The target is a cupin type-1 domain-containing protein from unclassified Nitrososphaerota.

Target sequence: MAGRGASQRARPEYFTGRVRLVEAARAGRGEATRVFDVRFYAGARTKLHSHTGPQVLVATAGSGSLVTYRRAGSRIVRVSRTRLSPGTAAYIPAGQLHTHGSTSAARMFSHIAVNLPARAGRESEAAWYDSDLSTYATRI

Starting nanobody (VHH) binder, numbered sequentially along the chain: QVQLVESGGGLVQPGGRLRLSCAASGFTLPIDSMQWYRQSPGTERELVAAINLEIGRTDYGDSVKGRFTISRDNAKTTVYLEMNSLKPEDTATYYCSALVFDNEYWGRGTQVTVSS

Here is the predicted structure of the unmutated complex.
Amino acid sequence: MAGRGASQRARPEYFTGRVRLVEAARAGRGEATRVFDVRFYAGARTKLHSHTGPQVLVATAGSGSLVTYRRAGSRIVRVSRTRLSPGTAAYIPAGQLHTHGSTSAARMFSHIAVNLPARAGRESEAAWYDSDLSTYATRI
Amino acid sequence: QVQLVESGGGLVQPGGRLRLSCAASGFTLPIDSMQWYRQSPGTERELVAAINLEIGRTDYGDSVKGRFTISRDNAKTTVYLEMNSLKPEDTATYYCSALVFDNEYWGRGTQVTVSS
């Protein structure tokens, strides 16, 4: 993949387990779309988060899942779980709380992430929650 | 030189116990996970158990859940498979494997035979 950025280990405050990500493409100057190639090793997952713009995930290898949530008062409750296999795509609306990643300690999971612009064409930003083992990243 | 060495296989009666070990050596990068697979003649290799060495998350094949336990010794890069309530259907060659990023490494295997 010509023009890809350097591969780097993802920051542990946003992930559980080993994750490698590379910005695979960026829209031209002044444009807000960003594209990432993300690899989740051996059961790794994102922590709970949302984005200010929509996000598309396209699974490329391995076995993964996307889990969505909603707020119910002071609690976070699960709404859905979708398995992600190579070639499947998922659309995550702006503001949708979710986690995703590998479903197996024996396998990696990879996907392309397309982060679409937020309102007014601004770059999409993530809001992260510090998840614990009882609630989010341990359910794979 | 990367090496995975299985041990602990043998002949055991139905209902018995065995403990397999897999010692990893020669790896220059951290191992992400280690696994046990098994294969009987005429069948495809199947996952028995896996463990992520950093975070401790485990996964099991459906046929062994509740009977087998995978565990690790991170200081020595060794994983174990505790096999309880063994059945004749568990007879197979058991292979250790390790994942380092996208690379997969395999041991030579150890034979487990469950027979009365």

All structures and changes in binding described here were computed from predicted interfaces, and none was measured.

The first mutant carried Ser33Arg in CDR1, where the serine hydrogen-bonded to the backbone of target Ala105. The predicted effect was strongly negative, and the starting design remained the template, the design on which further edits were made. No reliable binding pose emerged, probably because a site so close to the target's backbone had little room for arginine.

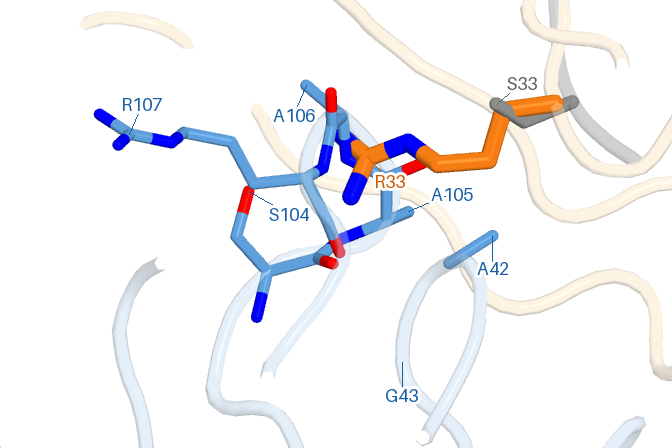
Ser33Arg laid onto the template's pose near target Ala42, Gly43 and Ala105, with the old side chain gray, the new one orange and target residues blue. Only one of the repeated predictions is pictured each time, with dashes for its possible hydrogen bonds; only those that persist from model to model count as bonds in the text.

Phe101Tyr added a hydroxyl to a CDR3 ring that rested against target Arg18, Arg20 and Tyr41. The mutant ranked better and became the template. The tyrosine still packed against target Arg18 and Tyr41, though no longer Arg20, and it hydrogen-bonded to Arg18; binder Arg57 also gained packing against target Ser104. The likely benefit was a new polar bond made without giving up the aromatic ring.

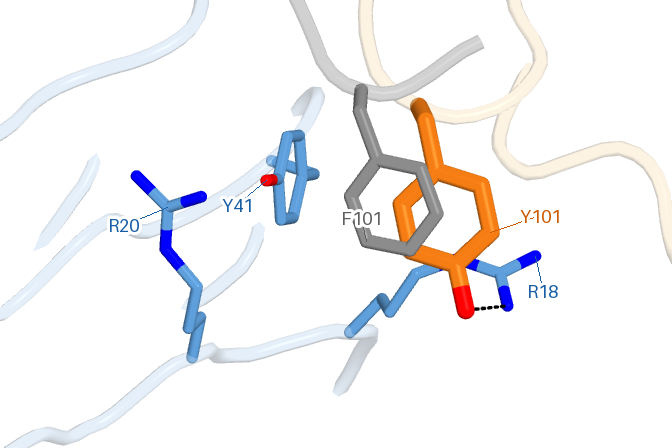
Phe101Tyr beside target Arg18, Arg20 and Tyr41.

Arg57Asn shortened a CDR2 residue that hydrogen-bonded to the backbone of target Gly43, Ser102 and Thr103, lay against Ser104 and Ile140, and sat near the like-charged Arg45. The modelled interface deteriorated. Asparagine only grazed target Ala42, Gly43 and Ala105, although binder Tyr101 picked up packing against target Arg20. Losing arginine's reach apparently cost more than relief from charge repulsion could repay.

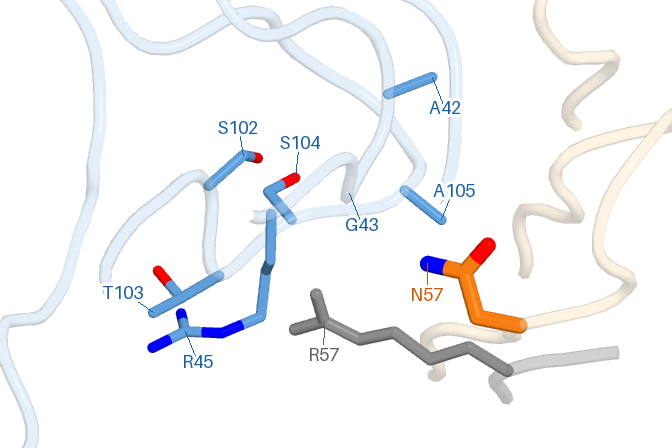
Arg57Asn with target Gly43, Arg45 and the stretch from Ser102 to Ala105.

Ser33Tyr put an aromatic ring in place of the CDR1 serine bonded to the backbone of target Ala105. This was predicted to diminish binding greatly. The mutant could not be placed on the target with confidence. Arginine and tyrosine differ in chemistry but are both large, which pointed to size as the shared problem.

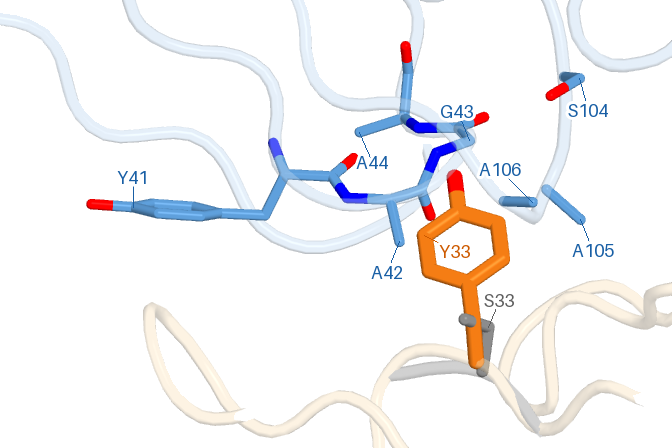
Ser33Tyr laid onto the template's pose among target Tyr41, Ala42, Gly43 and Ala105.

The next mutant combined Asp32Glu + Glu54Thr + Tyr101Trp, one edit in each CDR. Binder Asp32 formed a salt bridge with target Arg18, binder Glu54 brushed target Gly17, and binder Tyr101 engaged target Arg18 and Tyr41. The combination ranked far worse, with no dependable pose. Enlarging two partners of the same target arginine may have crowded it, but the three edits could not be judged separately.

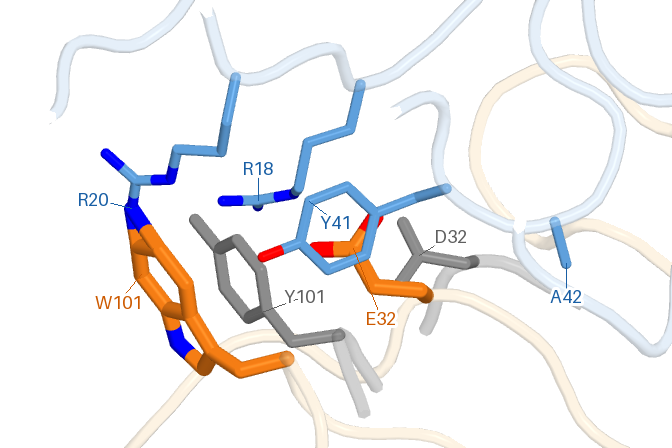
Tyr101Trp and Asp32Glu with target Arg18, Arg20, Tyr41 and Ala42.

Ile55Thr made a CDR2 side chain that leaned on target Thr16 smaller and more polar. The predicted effect was negative by a wide margin, and the binding pose became uncertain. Threonine keeps isoleucine's branching but offers less nonpolar surface, which the loop may have needed with the neighbours it had in this template.

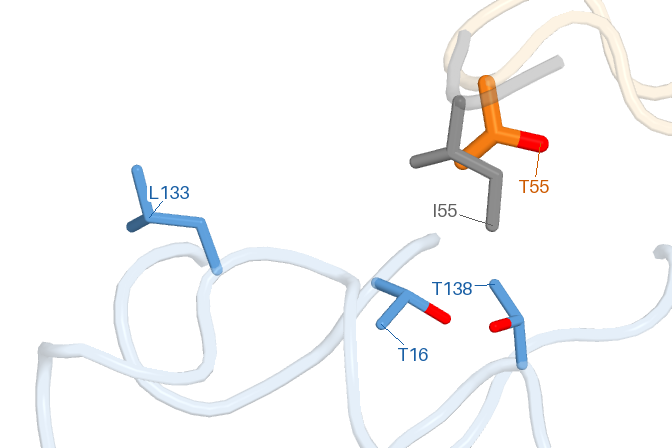
Ile55Thr near target Thr16, Leu133 and Thr138.

Asp32Ala + Ile51Phe + Asp59Glu changed the CDR1 salt-bridge partner of target Arg18 along with two CDR2 residues. Binder Ile51 scarcely reached target Ala105, while binder Asp59 lay against target Ser104 and bonded to the backbone of Ala105. The mutant ranked far worse than the template and gave no trustworthy pose. Alanine cannot form the salt bridge, which was one plausible cause, and added bulk in CDR2 was another.

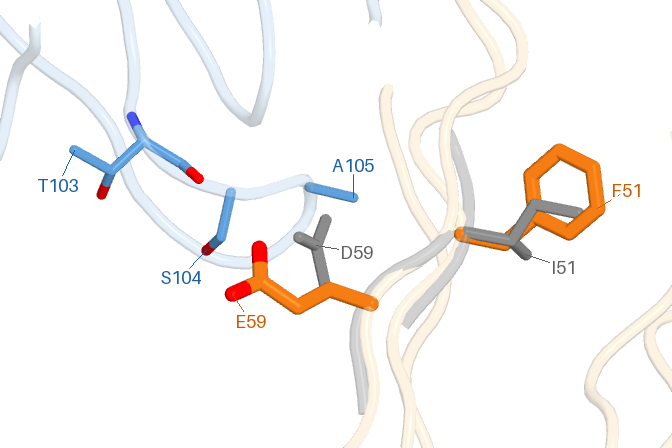
Asp59Glu and Ile51Phe laid onto the template's pose beside target Thr103, Ser104 and Ala105.

Ile51Leu moved the branch point of the CDR2 side chain that only grazed target Ala105. The edit was predicted to boost binding, and it joined Phe101Tyr in the template. Leucine's own contact was just as faint, but binder Glu54 gained a salt bridge with target Arg9, and binder Ile55 gained packing against target Gly17. The benefit was therefore probably indirect, arising from how the loop was seated.

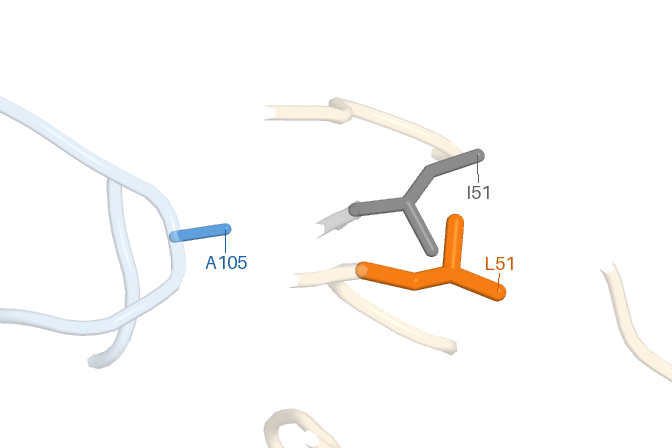
Ile51Leu next to target Ala105.

Pro30Ser replaced a CDR1 proline whose backbone hydrogen-bonded to target Arg18. The predicted effect was negative. Serine kept that bond and added another to the same arginine, and binder Asp102 gained one to target Tyr41. However, binder Tyr101 lost its bond to target Arg18, binder Arg57 its bond to target Gly43, and binder Ile55 its packing against target Gly17. Proline's rigidity may have supported an arrangement worth more than an extra local bond.

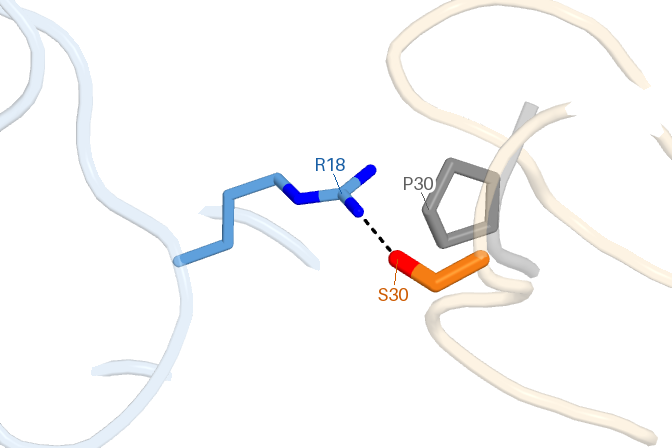
Pro30Ser beside target Arg18.

Ile55Gln introduced a longer, polar side chain where the CDR2 isoleucine covered target Thr16 and Gly17. The modelled interface deteriorated sharply, leaving no credible pose. As with threonine, the result suggested that this nonpolar contact was hard to replace while the rest of CDR2 stayed the same.

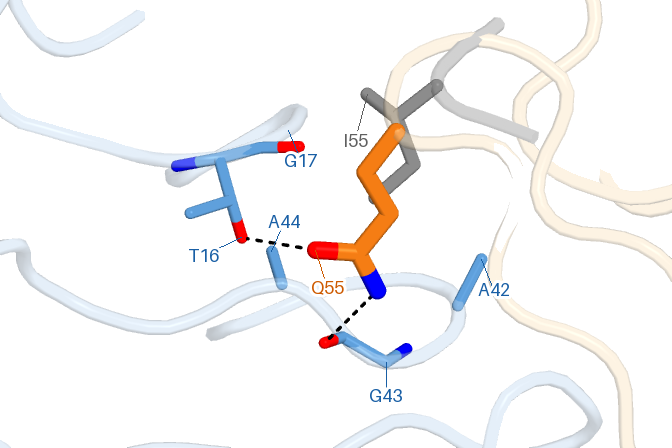
Ile55Gln with target Thr16, Gly17, Ala42, Gly43 and Ala44.

Asn52Asp + Glu54Arg + Tyr101Arg altered charge at three binder positions. In CDR2, Asn52 bonded to the backbone of target Ala42 and Glu54 paired with target Arg9; in CDR3, Tyr101 rested on target Arg18 and Tyr41. Together the edits were predicted to diminish binding severely, and no pose could be trusted. Both new arginines replaced partners of target arginines, so repulsion was a reasonable explanation, though no edit was isolated.

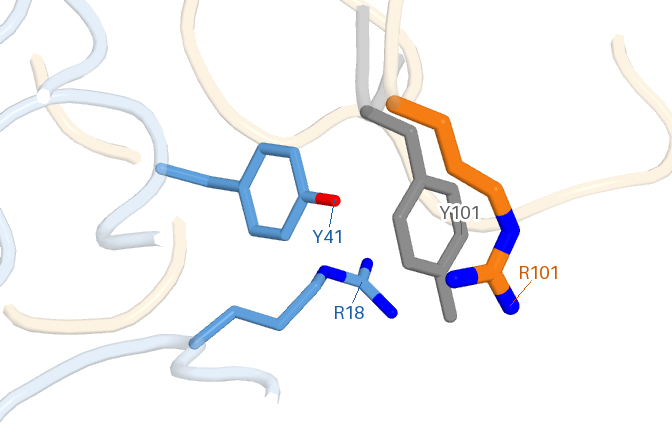
Tyr101Arg laid onto the template's pose near target Arg18 and Tyr41.

Arg57Leu removed the CDR2 arginine that, in this template, bonded to the backbone of target Gly43, Ser102 and Thr103 and packed against Gly43, Ser104 and Tyr136. The mutant ranked worse. Leucine settled against target Ala105 and Ile140, and binder Asp59 and Asp102 gained bonds to target Ser104 and Tyr41, respectively. These gains seemingly did not cover the loss of arginine's backbone bonds, binder Glu54's salt bridge to target Arg9 and binder Tyr101's bond to target Arg18.

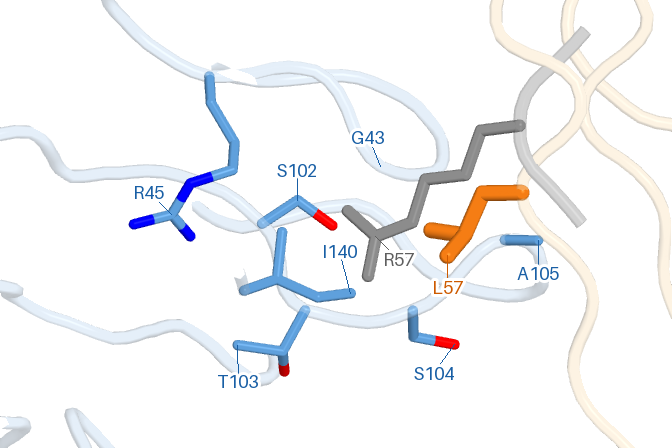
Arg57Leu among target Gly43, Ser102, Thr103, Ala105 and Ile140.

Asn52Ala + Ile55Gln + Arg57Leu changed three CDR2 residues at once. The asparagine bonded to the backbone of target Ala42, the isoleucine lay on target Thr16 and Gly17, and the arginine bonded to the backbone of target Gly43, Ser102 and Thr103. The modelled interface improved, and all three edits entered the template.

Binder Ala52 packed against target Ala105, and binder Leu57 against target Ser104, Ala105 and Ile140, while binder Gln55 now supplied a bond to the backbone of target Gly43. Binder Gln35, Glu54 and Asp59 gained hydrogen bonds to target Ala106, Gly17 and Ser104, respectively, although the salt bridge to target Arg9 and binder Leu99's contact with target Ala106 disappeared. Two of these edits had ranked worse alone, so their value probably depended on their neighbours. The smaller alanine may have let glutamine reach the site that arginine vacated, but Asn52Ala was never tried by itself.

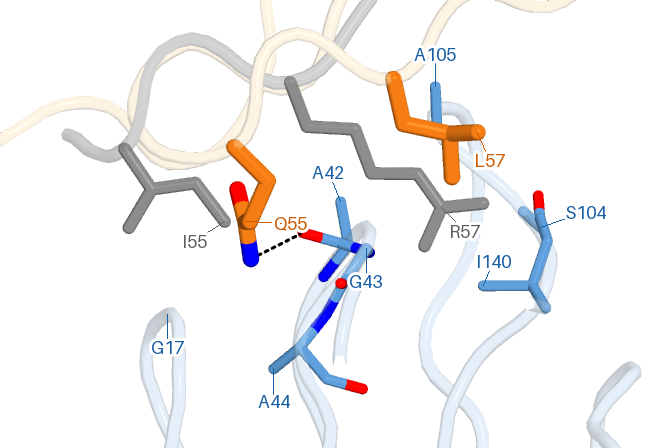
Arg57Leu and Ile55Gln with target Gly17, Gly43, Ser104, Ala105 and Ile140.

Asp32Gly removed the CDR1 side chain that lay against target Arg18 and formed a salt bridge with it. The predicted effect was large and negative. Glycine made only glancing contact with target Ala42. Binder Pro30 and Tyr101 lost their bonds to target Arg18, and binder Glu54 its bond to target Gly17, while binder Asp59 gained one to target Ala106. The aspartate probably held the arginine in position for its other partners, although glycine's flexibility could also have contributed.

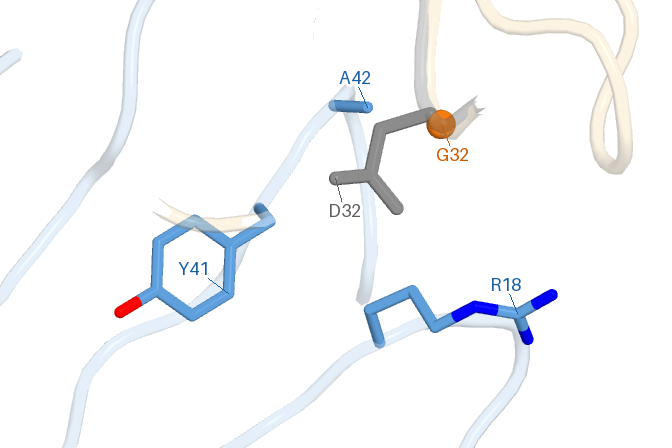
Asp32Gly near target Arg18, Tyr41 and Ala42.

Leu51Phe + Leu57Ala + Tyr101Ser enlarged one binder side chain and shrank two. In CDR2, Leu51 brushed target Ala105 and Leu57 covered target Ser104, Ala105 and Ile140; in CDR3, Tyr101 lay against target Arg18, Arg20 and Tyr41. This mutant ranked far worse. Binder Phe51 and Ala57 hardly reached target Ala105, and binder Ser101 kept a bond to target Arg18 but none of the ring's packing. The bonds from binder Pro30 and Glu54 also vanished. Lost packing was a likely cause, though it could not be assigned to one edit.

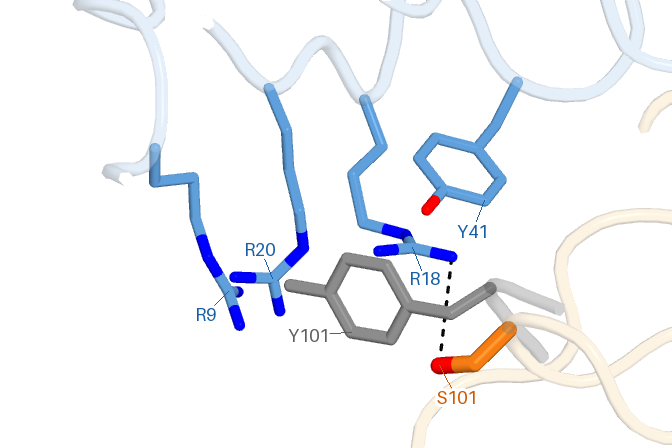
Tyr101Ser with target Arg9, Arg18, Arg20 and Tyr41.

The best design overall carried Ile51Leu + Asn52Ala + Ile55Gln + Arg57Leu + Phe101Tyr. It ranked far better than the starting nanobody, and its interface was predicted with confidence.

Final sequence: QVQLVESGGGLVQPGGRLRLSCAASGFTLPIDSMQWYRQSPGTERELVAALALEQGLTDYGDSVKGRFTISRDNAKTTVYLEMNSLKPEDTATYYCSALVYDNEYWGRGTQVTVSS

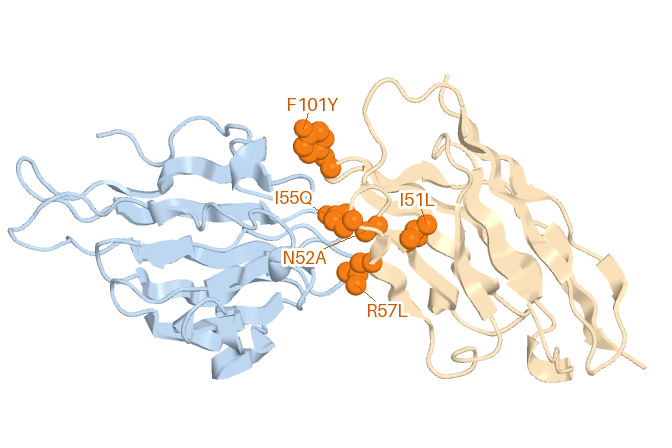
The whole final complex, with the target pale blue, the binder pale orange and the side chains that differ from the start as orange spheres.

The predictions favored a binder that surrounded target Arg18 with three partners: the backbone of a proline at position 30, an aspartate at 32, and a tyrosine at 101 offering both a ring and a hydroxyl. Nearby, binder Asp102 paired with target Arg39, although that position was never varied.

Against the target's loops around Gly43 and Ala105, they favored close nonpolar packing combined with hydrogen bonds to the backbone. On the binder, this meant a small serine at 33, leucine at 51, and Ala52, Gln55 and Leu57 taken as a set, with Gln35, Leu47, Ala50 and Asp59 completing the contact surface.

The predictions disfavored bulk at binder position 33, loss of the aspartate at 32, serine at 30, and the lone substitutions tried at 55 and 57. Tryptophan, arginine and serine at 101 also fared poorly, but they appeared only alongside other edits, so the case against each was less certain.